# A 65-residue binder for trimethylguanosine synthase

The target is trimethylguanosine synthase from *Ogataea*.

Target sequence: METEILDRREKIPKDLVKYWKSRYTLFSKFDDGIKLTRELWFSVTPQDLAVYTAKFIRHCYPDTQTVLDLFCGGGGNSIQFIRVYQKCVCVDYNEVNLACTANNVHVYFDQNQLDQAGKSLQLLNCDWKYALPNDNPEDPVAYAQTQSIVKSLKVDIIFASPPWGGPKYLDQETFDLRALEPLPLDDLLRSCLQISDKIVLFLPRNSDLDQLHRMSMEVFGPAVKVRVTKAKINGRIKGLLCFWGSNFYDYQRN

Starting design: MKKYAYAAKDKKGKVSKWLLEEEDDDGITTYILRNATDEEVELFEKKSGELISPKKDYDIYKIKL

The two are predicted to dock like this:
Amino acid sequence: METEILDRREKIPKDLVKYWKSRYTLFSKFDDGIKLTRELWFSVTPQDLAVYTAKFIRHCYPDTQTVLDLFCGGGGNSIQFIRVYQKCVCVDYNEVNLACTANNVHVYFDQNQLDQAGKSLQLLNCDWKYALPNDNPEDPVAYAQTQSIVKSLKVDIIFASPPWGGPKYLDQETFDLRALEPLPLDDLLRSCLQISDKIVLFLPRNSDLDQLHRMSMEVFGPAVKVRVTKAKINGRIKGLLCFWGSNFYDYQRN
Amino acid sequence: MKKYAYAAKDKKGKVSKWLLEEEDDDGITTYILRNATDEEVELFEKKSGELISPKKDYDIYKIKL
């Protein structure tokens, strides 16, 4: 039911029709076998935004080889990362999401193309709410699995588009970054810092920028700088791209 | 090119200082979130700013640079 692939018009419920109508802004090759669940239809990053993100990261850090797509979902960002980089590691707690990501990447780049380019896609299943050390985890098996993955990850840059709680985030004038799931912003950043100090987050458009900066200072210290770009598609702000890393805020436009 | 700063004033009246530099680029607006320098704090105290966001523990002002 909730895991059903909704890839044809006749399967699209009424509340997803607007997403279906704009499907080519999500995936240019949608007709070539893109697979999305109901939840993924609501959450996938628009293609132009994913392209911008991958290119901006490459421009700021041209030696990047491996990017982590944390909370990869339907693979909208993973597609654009593997286009630009040698390796994309994709993490999601939901195995159906990971299957969709693998399928959707292969719609754009089949295995022969990836092999010939020397590129690899790695899919990892873990629950990132357990990414920080915890003496008394609610689920010790999931905790051990996630800790093993966190300790083994070798990536240059982390991108994360955490879930925002669906349409309900718009019920607020300002999104409280302490309510970010699966971890509040400061813990999410600390979890990423175990692996890389180059971090990119896609956050709600109504995030409190003052809170964002204060929470960043709690994690990185008072000298931290955060580059925040309002991501705009067709005149509508879709969210905030937030960048931690010296080359992101020292970047000069050419 | 328009440049603005955003400054926070805490409830003790001290400028406690975030600098949000706004930049418009092909429909993409970018901010740099950082602390103001001591020189910028002095400038912010001398310039009139527009109160744009009262908060529980501080107020945010917009100041044209």

Everything said here about binding, structures and outcomes alike, comes from computational prediction, not from measurement.

## Strand 3 and its neighbour Y58

Does the E23D, Y31N, Y58K variant weaken or strengthen the predicted association of the binder with the target? In the starting design, our first current lead, E23 on strand 2 has no steady target contact. Y31 on strand 3 packs on the target's L209, V228 and K230, hydrogen-bonds to K230, and pairs backbone to backbone with V228. Y58 on strand 5 packs on and hydrogen-bonds to the target's D210.

The prediction is that it weakens it, plainly, so the lead stays. N31 keeps only the backbone pairing with V228, and K58 finds no steady contact. Asparagine is probably too small to replace tyrosine's packing, though the three substitutions are not separated.

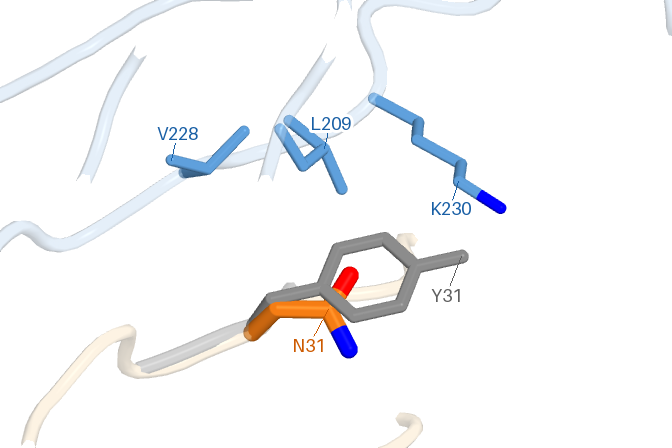
Close-up of Y31N, with the old side chain gray, the new one orange and the target's L209, V228 and K230 blue. Only one of the repeated predictions is pictured each time, with dashes for its possible hydrogen bonds; a bond that most other predictions lack is treated as absent in the text.

Does combining D25E, I32R and Y58A disrupt the binder's predicted association with the target? D25, in a loop, touches nothing steadily. I32 on strand 3 packs on the target's R227 and Y249, and Y58 holds D210 as before.

No, association is predicted to be essentially unaffected, and the lead stays. R32 still packs on Y249 and bonds to the backbone of Y249 and Y251, but its positive charge sits near that of R227. A58 loses D210, and E25 makes only a faint contact with N254. Gains and losses may roughly cancel.

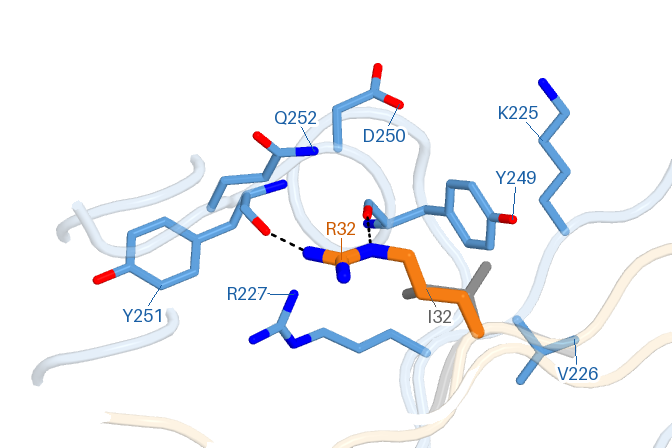
Close-up of I32R, with the target's R227, Y249 and Y251 among the residues drawn.

I'm curious, and would appreciate your insight, about whether G27M, R34E and Y58S together leave the target bound more firmly, by prediction, than the current lead does. On strand 3, G27 lightly touches the target's K232 and R34 packs on K225. Y58 again reaches D210.

No, much less firmly: the model can no longer place the binder with confidence, and the lead stays. Without a reliable pose, no contacts can explain the fall. E34 even carries the charge opposite to K225's, so simple attraction did not rescue the variant.

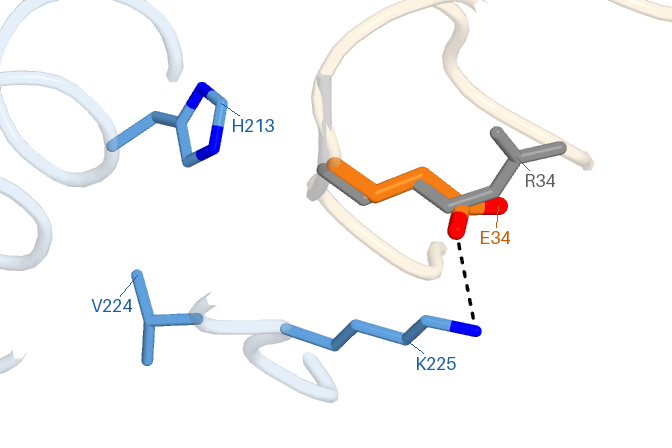
Close-up of R34E, with the target's H213, V224 and K225.

## Along strand 3 and into the K55 loop

Does the T30W variant weaken or strengthen the predicted association? T30 on strand 3 packs on the target's R227 and hydrogen-bonds to T229.

It is predicted to weaken it, plainly, and the lead stays. W30 packs on both R227 and T229 but no longer bonds to T229. As the only substitution, it suggests that added aromatic bulk does not repay the lost polar contact.

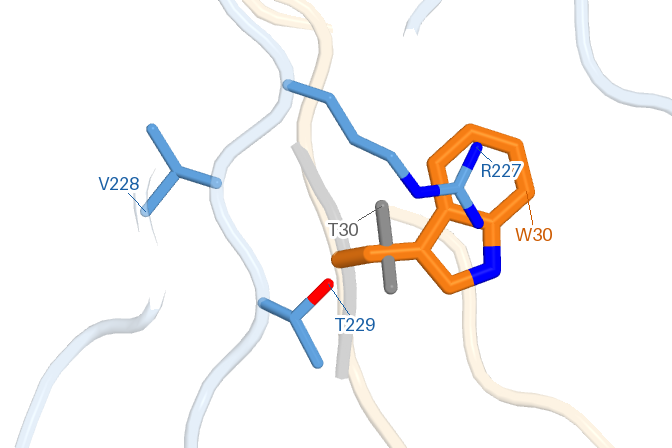
Close-up of T30W, with the target's R227, V228 and T229.

Does the trio L33H, R34I and K55A disrupt the predicted association? L33 on strand 3 packs on the target's L212, H213, V226 and V228, and pairs with V226 through the backbone. R34 packs on K225, and K55, in a loop, forms a salt bridge with D208.

Yes, it is predicted to be badly disrupted, with no trustworthy placement of the binder; the lead stays. Histidine is more polar than leucine and probably suits this largely greasy patch less well, but the other two substitutions may share the blame.

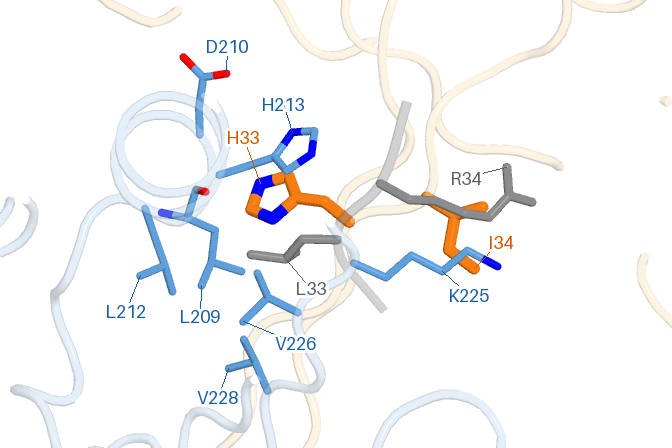
Close-up of L33H and R34I laid onto the earlier design's pose, with the target's L212, H213, K225 and V226 among the residues drawn.

Would D25N, L33H and K55L leave the target bound more firmly, by prediction, than the current lead does? I would appreciate your insight. D25 has no steady contact, L33 fills the patch just described, and K55 pairs with D208.

No, far less firmly, and again the pose cannot be trusted; the lead stays. L33H recurs here, but so does the loss of K55's charge, which leucine cannot replace. Either could contribute.

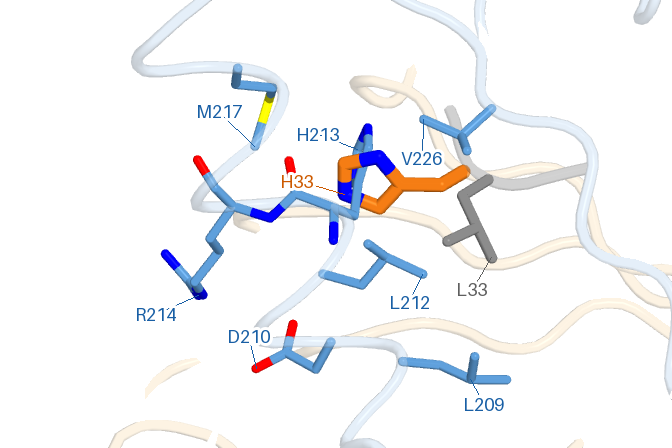
Close-up of L33H laid onto the earlier design's pose, with the target's L212, H213, M217 and V226 among the residues drawn.

Does the G27S, R34I, N35L variant weaken or strengthen the predicted association? G27 lightly touches K232, R34 packs on K225, and N35, also on strand 3, uses its side chain to bond to the backbone of the target's P222.

It is predicted to weaken it greatly, leaving no dependable pose, and the lead stays. Leucine has no polar group with which to keep the bond to P222, which may matter, but the trio hides each share.

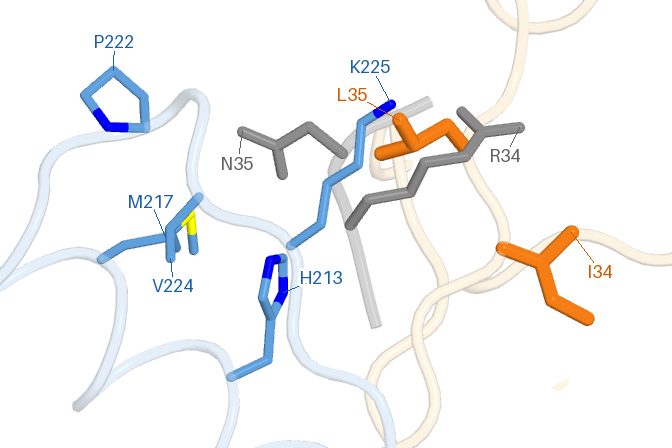
Close-up of N35L and R34I laid onto the earlier design's pose, with the target's H213, P222, V224 and K225 among the residues drawn.

Does R34S, on its own, disrupt the predicted association? R34 is the strand 3 residue packed on K225.

No, association is predicted to be about the same, and the lead stays. S34 still packs on K225. Elsewhere, K55 loses its salt bridge and Y58 its hydrogen bond, while L33 gains packing on L209. Arginine's charge is probably dispensable here, since K225 is positive too.

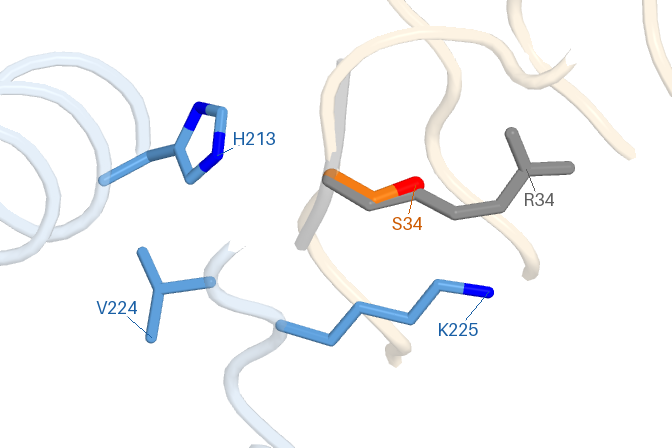
Close-up of R34S, with the target's H213, V224 and K225.

## Strand 2 and the edge of the interface

I'm curious whether S16T leaves the target bound more firmly, by prediction, than the current lead does. S16 on strand 2 makes only a faint contact with the target's R214.

No, just about as firmly, so the lead stays. T16 has no steady contact. Such a small change at the margin probably has little to act on.

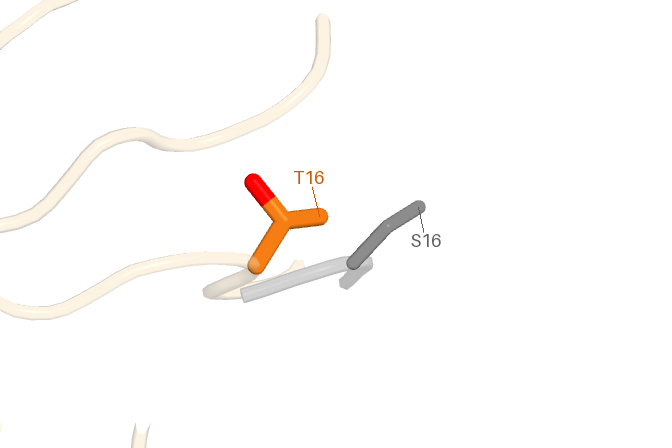
Close-up of S16T, where no target residue is close enough to be drawn.

Does the K12D, S16R, I60V variant weaken or strengthen the predicted association? K12, in a loop, has no steady contact; S16 grazes R214; I60 on strand 5 packs on D210.

It is predicted to do neither to any real degree, and the lead stays. None of the three new residues holds a steady contact. Valine is shorter than isoleucine, which may be why D210 is lost, apparently at little cost.

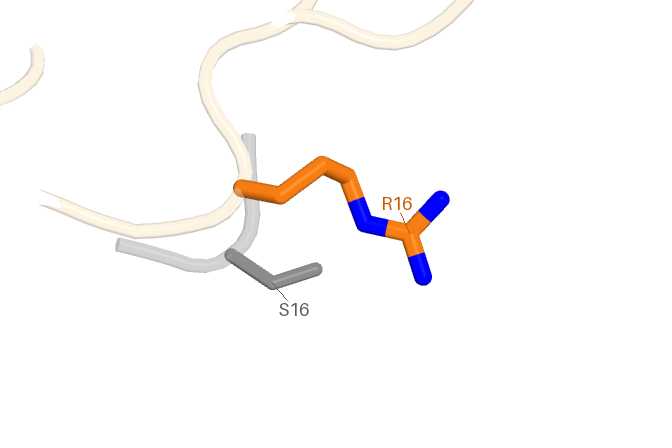
Close-up of S16R, where no target residue is close enough to be drawn.

## Strand 3 beside Y249

Does the set I32S, L33I and N35S disrupt the predicted association? I32 packs on R227 and Y249, L33 on L212, H213, V226 and V228, and N35 bonds to the backbone of P222.

Yes, it is predicted to be plainly disrupted, and the lead stays. S32 keeps Y249 but loses R227. I33 packs on L209 and H213 and keeps its backbone pairing, yet no longer packs on the two valines. S35 retains the bond to P222. Reduced packing at 32 and 33 is a likely cause, though the two are not separated.

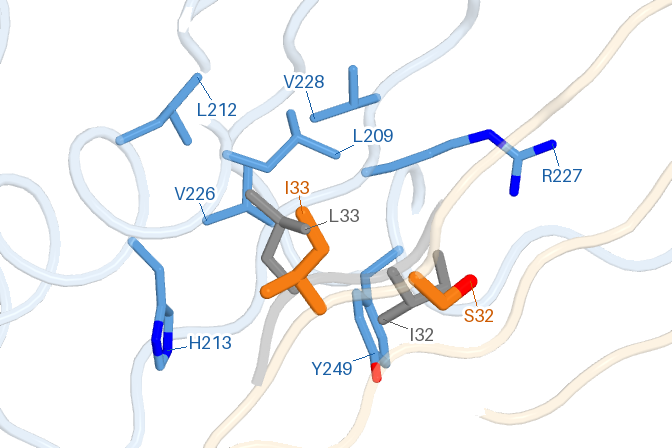
Close-up of L33I and I32S, with the target's H213, V226, R227, V228 and Y249 among the residues drawn.

Would I32Y, R34H and N35K leave the target bound more firmly, by prediction, than the current lead does? The old residues are familiar: I32 on R227 and Y249, R34 on K225, and N35 bonded to P222.

Yes, much more firmly, and this variant becomes the current lead. Y32 keeps both of I32's partners, H34 packs on and hydrogen-bonds to Y249, and K35 makes only light contacts. Elsewhere, K55 now pairs with D210. Two aromatic side chains probably suit the ring of Y249, but the substitutions are untested singly.

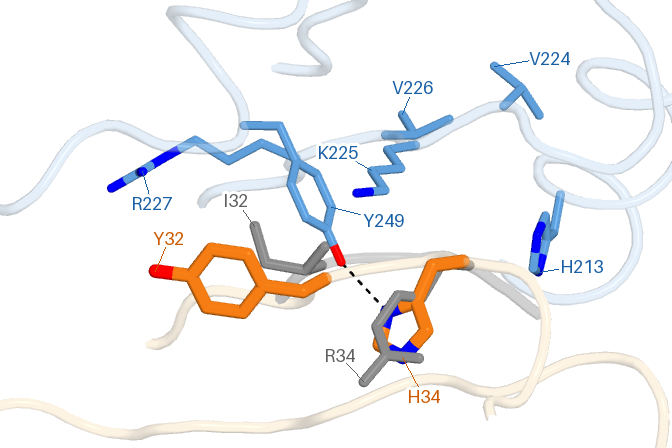
Close-up of I32Y and R34H, with the target's K225, R227 and Y249 among the residues drawn.

Does the Y31I, L33N, Y58N variant weaken or strengthen the predicted association? In the new lead, Y31 still packs on L209, V228 and K230 and bonds to K230. L33 packs on H213 and V226, and Y58 packs on and hydrogen-bonds to both D210 and R214.

It is predicted to weaken it severely, with no confident placement, and the lead stays. Isoleucine cannot make tyrosine's side-chain hydrogen bond, and asparagine is a polar stand-in for leucine. Either may hurt; the trio cannot say which.

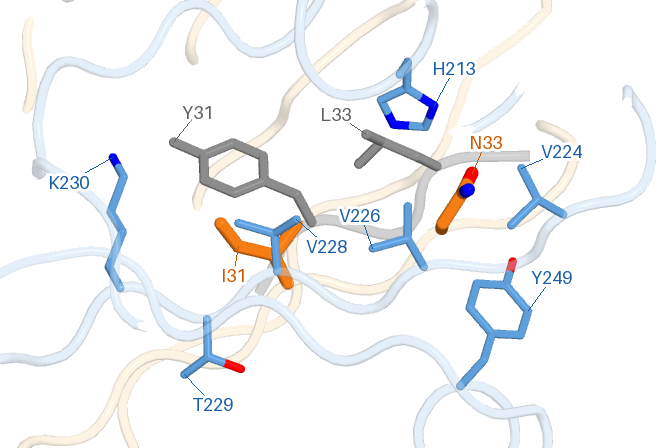
Close-up of Y31I and L33N, with the target's H213, V226, V228 and K230 among the residues drawn.

## Strand 2 facing the target's helix

Does K17R disrupt the predicted association? K17 on strand 2 forms a salt bridge with D210 and packs on H213, R214 and M217, despite the like charge of R214.

No, association is predicted to be promoted, and R17 is carried forward in the new lead. It keeps every one of K17's contacts, while I60 gains packing on D210 and K55 loses its salt bridge there. The contacts hardly explain the gain; arginine's larger charged group may suit this mixed surface.

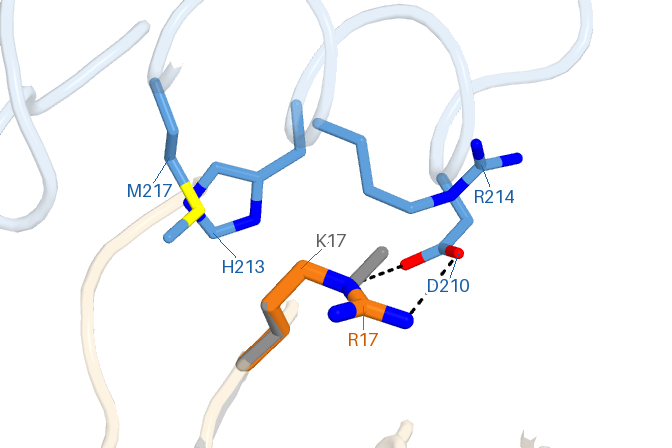
Close-up of K17R, with the target's D210, H213, R214 and M217.

I'd welcome your insight on L19I, S48K and D57E: do they leave the target bound more firmly, by prediction, than the current lead does? L19 on strand 2 packs on L209, while S48 and D57, both in loops, have no steady target contact.

Yes, more firmly, and all three are carried forward. I19 still packs on L209, and K48 and E57 touch nothing steadily. T30 regains its bond to T229, and L33 its packing on V228. The contacts do not show which substitution is responsible.

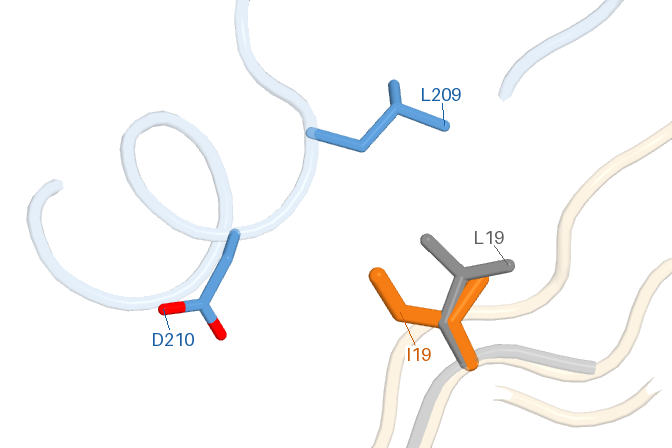
Close-up of L19I, with the target's L209 and D210.

Does the R17K, L33I, Y58F variant weaken or strengthen the predicted association? R17 holds D210, H213, R214 and M217; L33 packs on H213, V226 and V228; Y58 hydrogen-bonds to D210 and R214 and packs on R214.

It is predicted to weaken it greatly, and the lead stays. K17 keeps D210 and H213 but loses R214 and M217, I33 loses its packing on the valines, and F58 has no steady contact. Phenylalanine lacks tyrosine's hydroxyl, a plausible part of the loss.

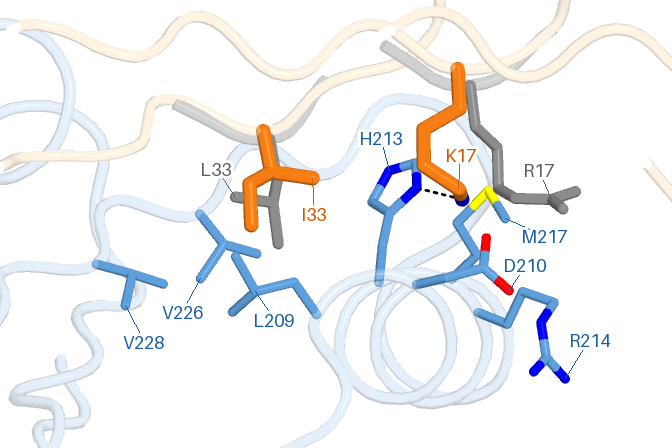
Close-up of L33I and R17K, with the target's D210, H213, R214, M217 and V226 among the residues drawn.

The overall best is therefore the lead that carries I32Y, R34H, N35K, K17R, L19I, S48K and D57E, predicted to bind far better than the starting design.

Final design: MKKYAYAAKDKKGKVSRWILEEEDDDGITTYYLHKATDEEVELFEKKKGELISPKKEYDIYKIKL

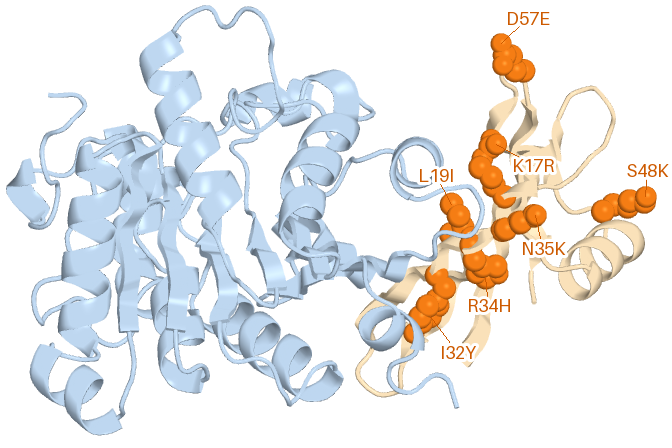
The whole final complex, with the target pale blue, the binder pale orange, and the side chains that differ from the start shown as orange spheres.

## What this target wants from a binder

The predictions favor a strand 3 that pairs with the target's strand from V226 to K230 and carries the right side chains. Position 31 favors tyrosine, which packs and hydrogen-bonds; asparagine and isoleucine appear only in weaker variants. Position 33 favors leucine against H213 and the valines. Histidine, asparagine and isoleucine all coincide with losses there, though always in company. Position 30 favors a small residue that can bond to T229, and tryptophan is the clearest thing to avoid.

Near Y249, tyrosine at 32 and histidine at 34 look best, as a pair. Serine at 34 is tolerated, while glutamate and isoleucine there appear only in failed combinations. Position 35 remains unsettled.

Facing the helix, position 17 favors a long positive side chain, arginine over lysine, to reach D210. A greasy residue at 19 suits L209. Tyrosine at 58 adds polar contacts, yet one variant without it held level, so its value is less certain. Changes at 16 seem to matter little.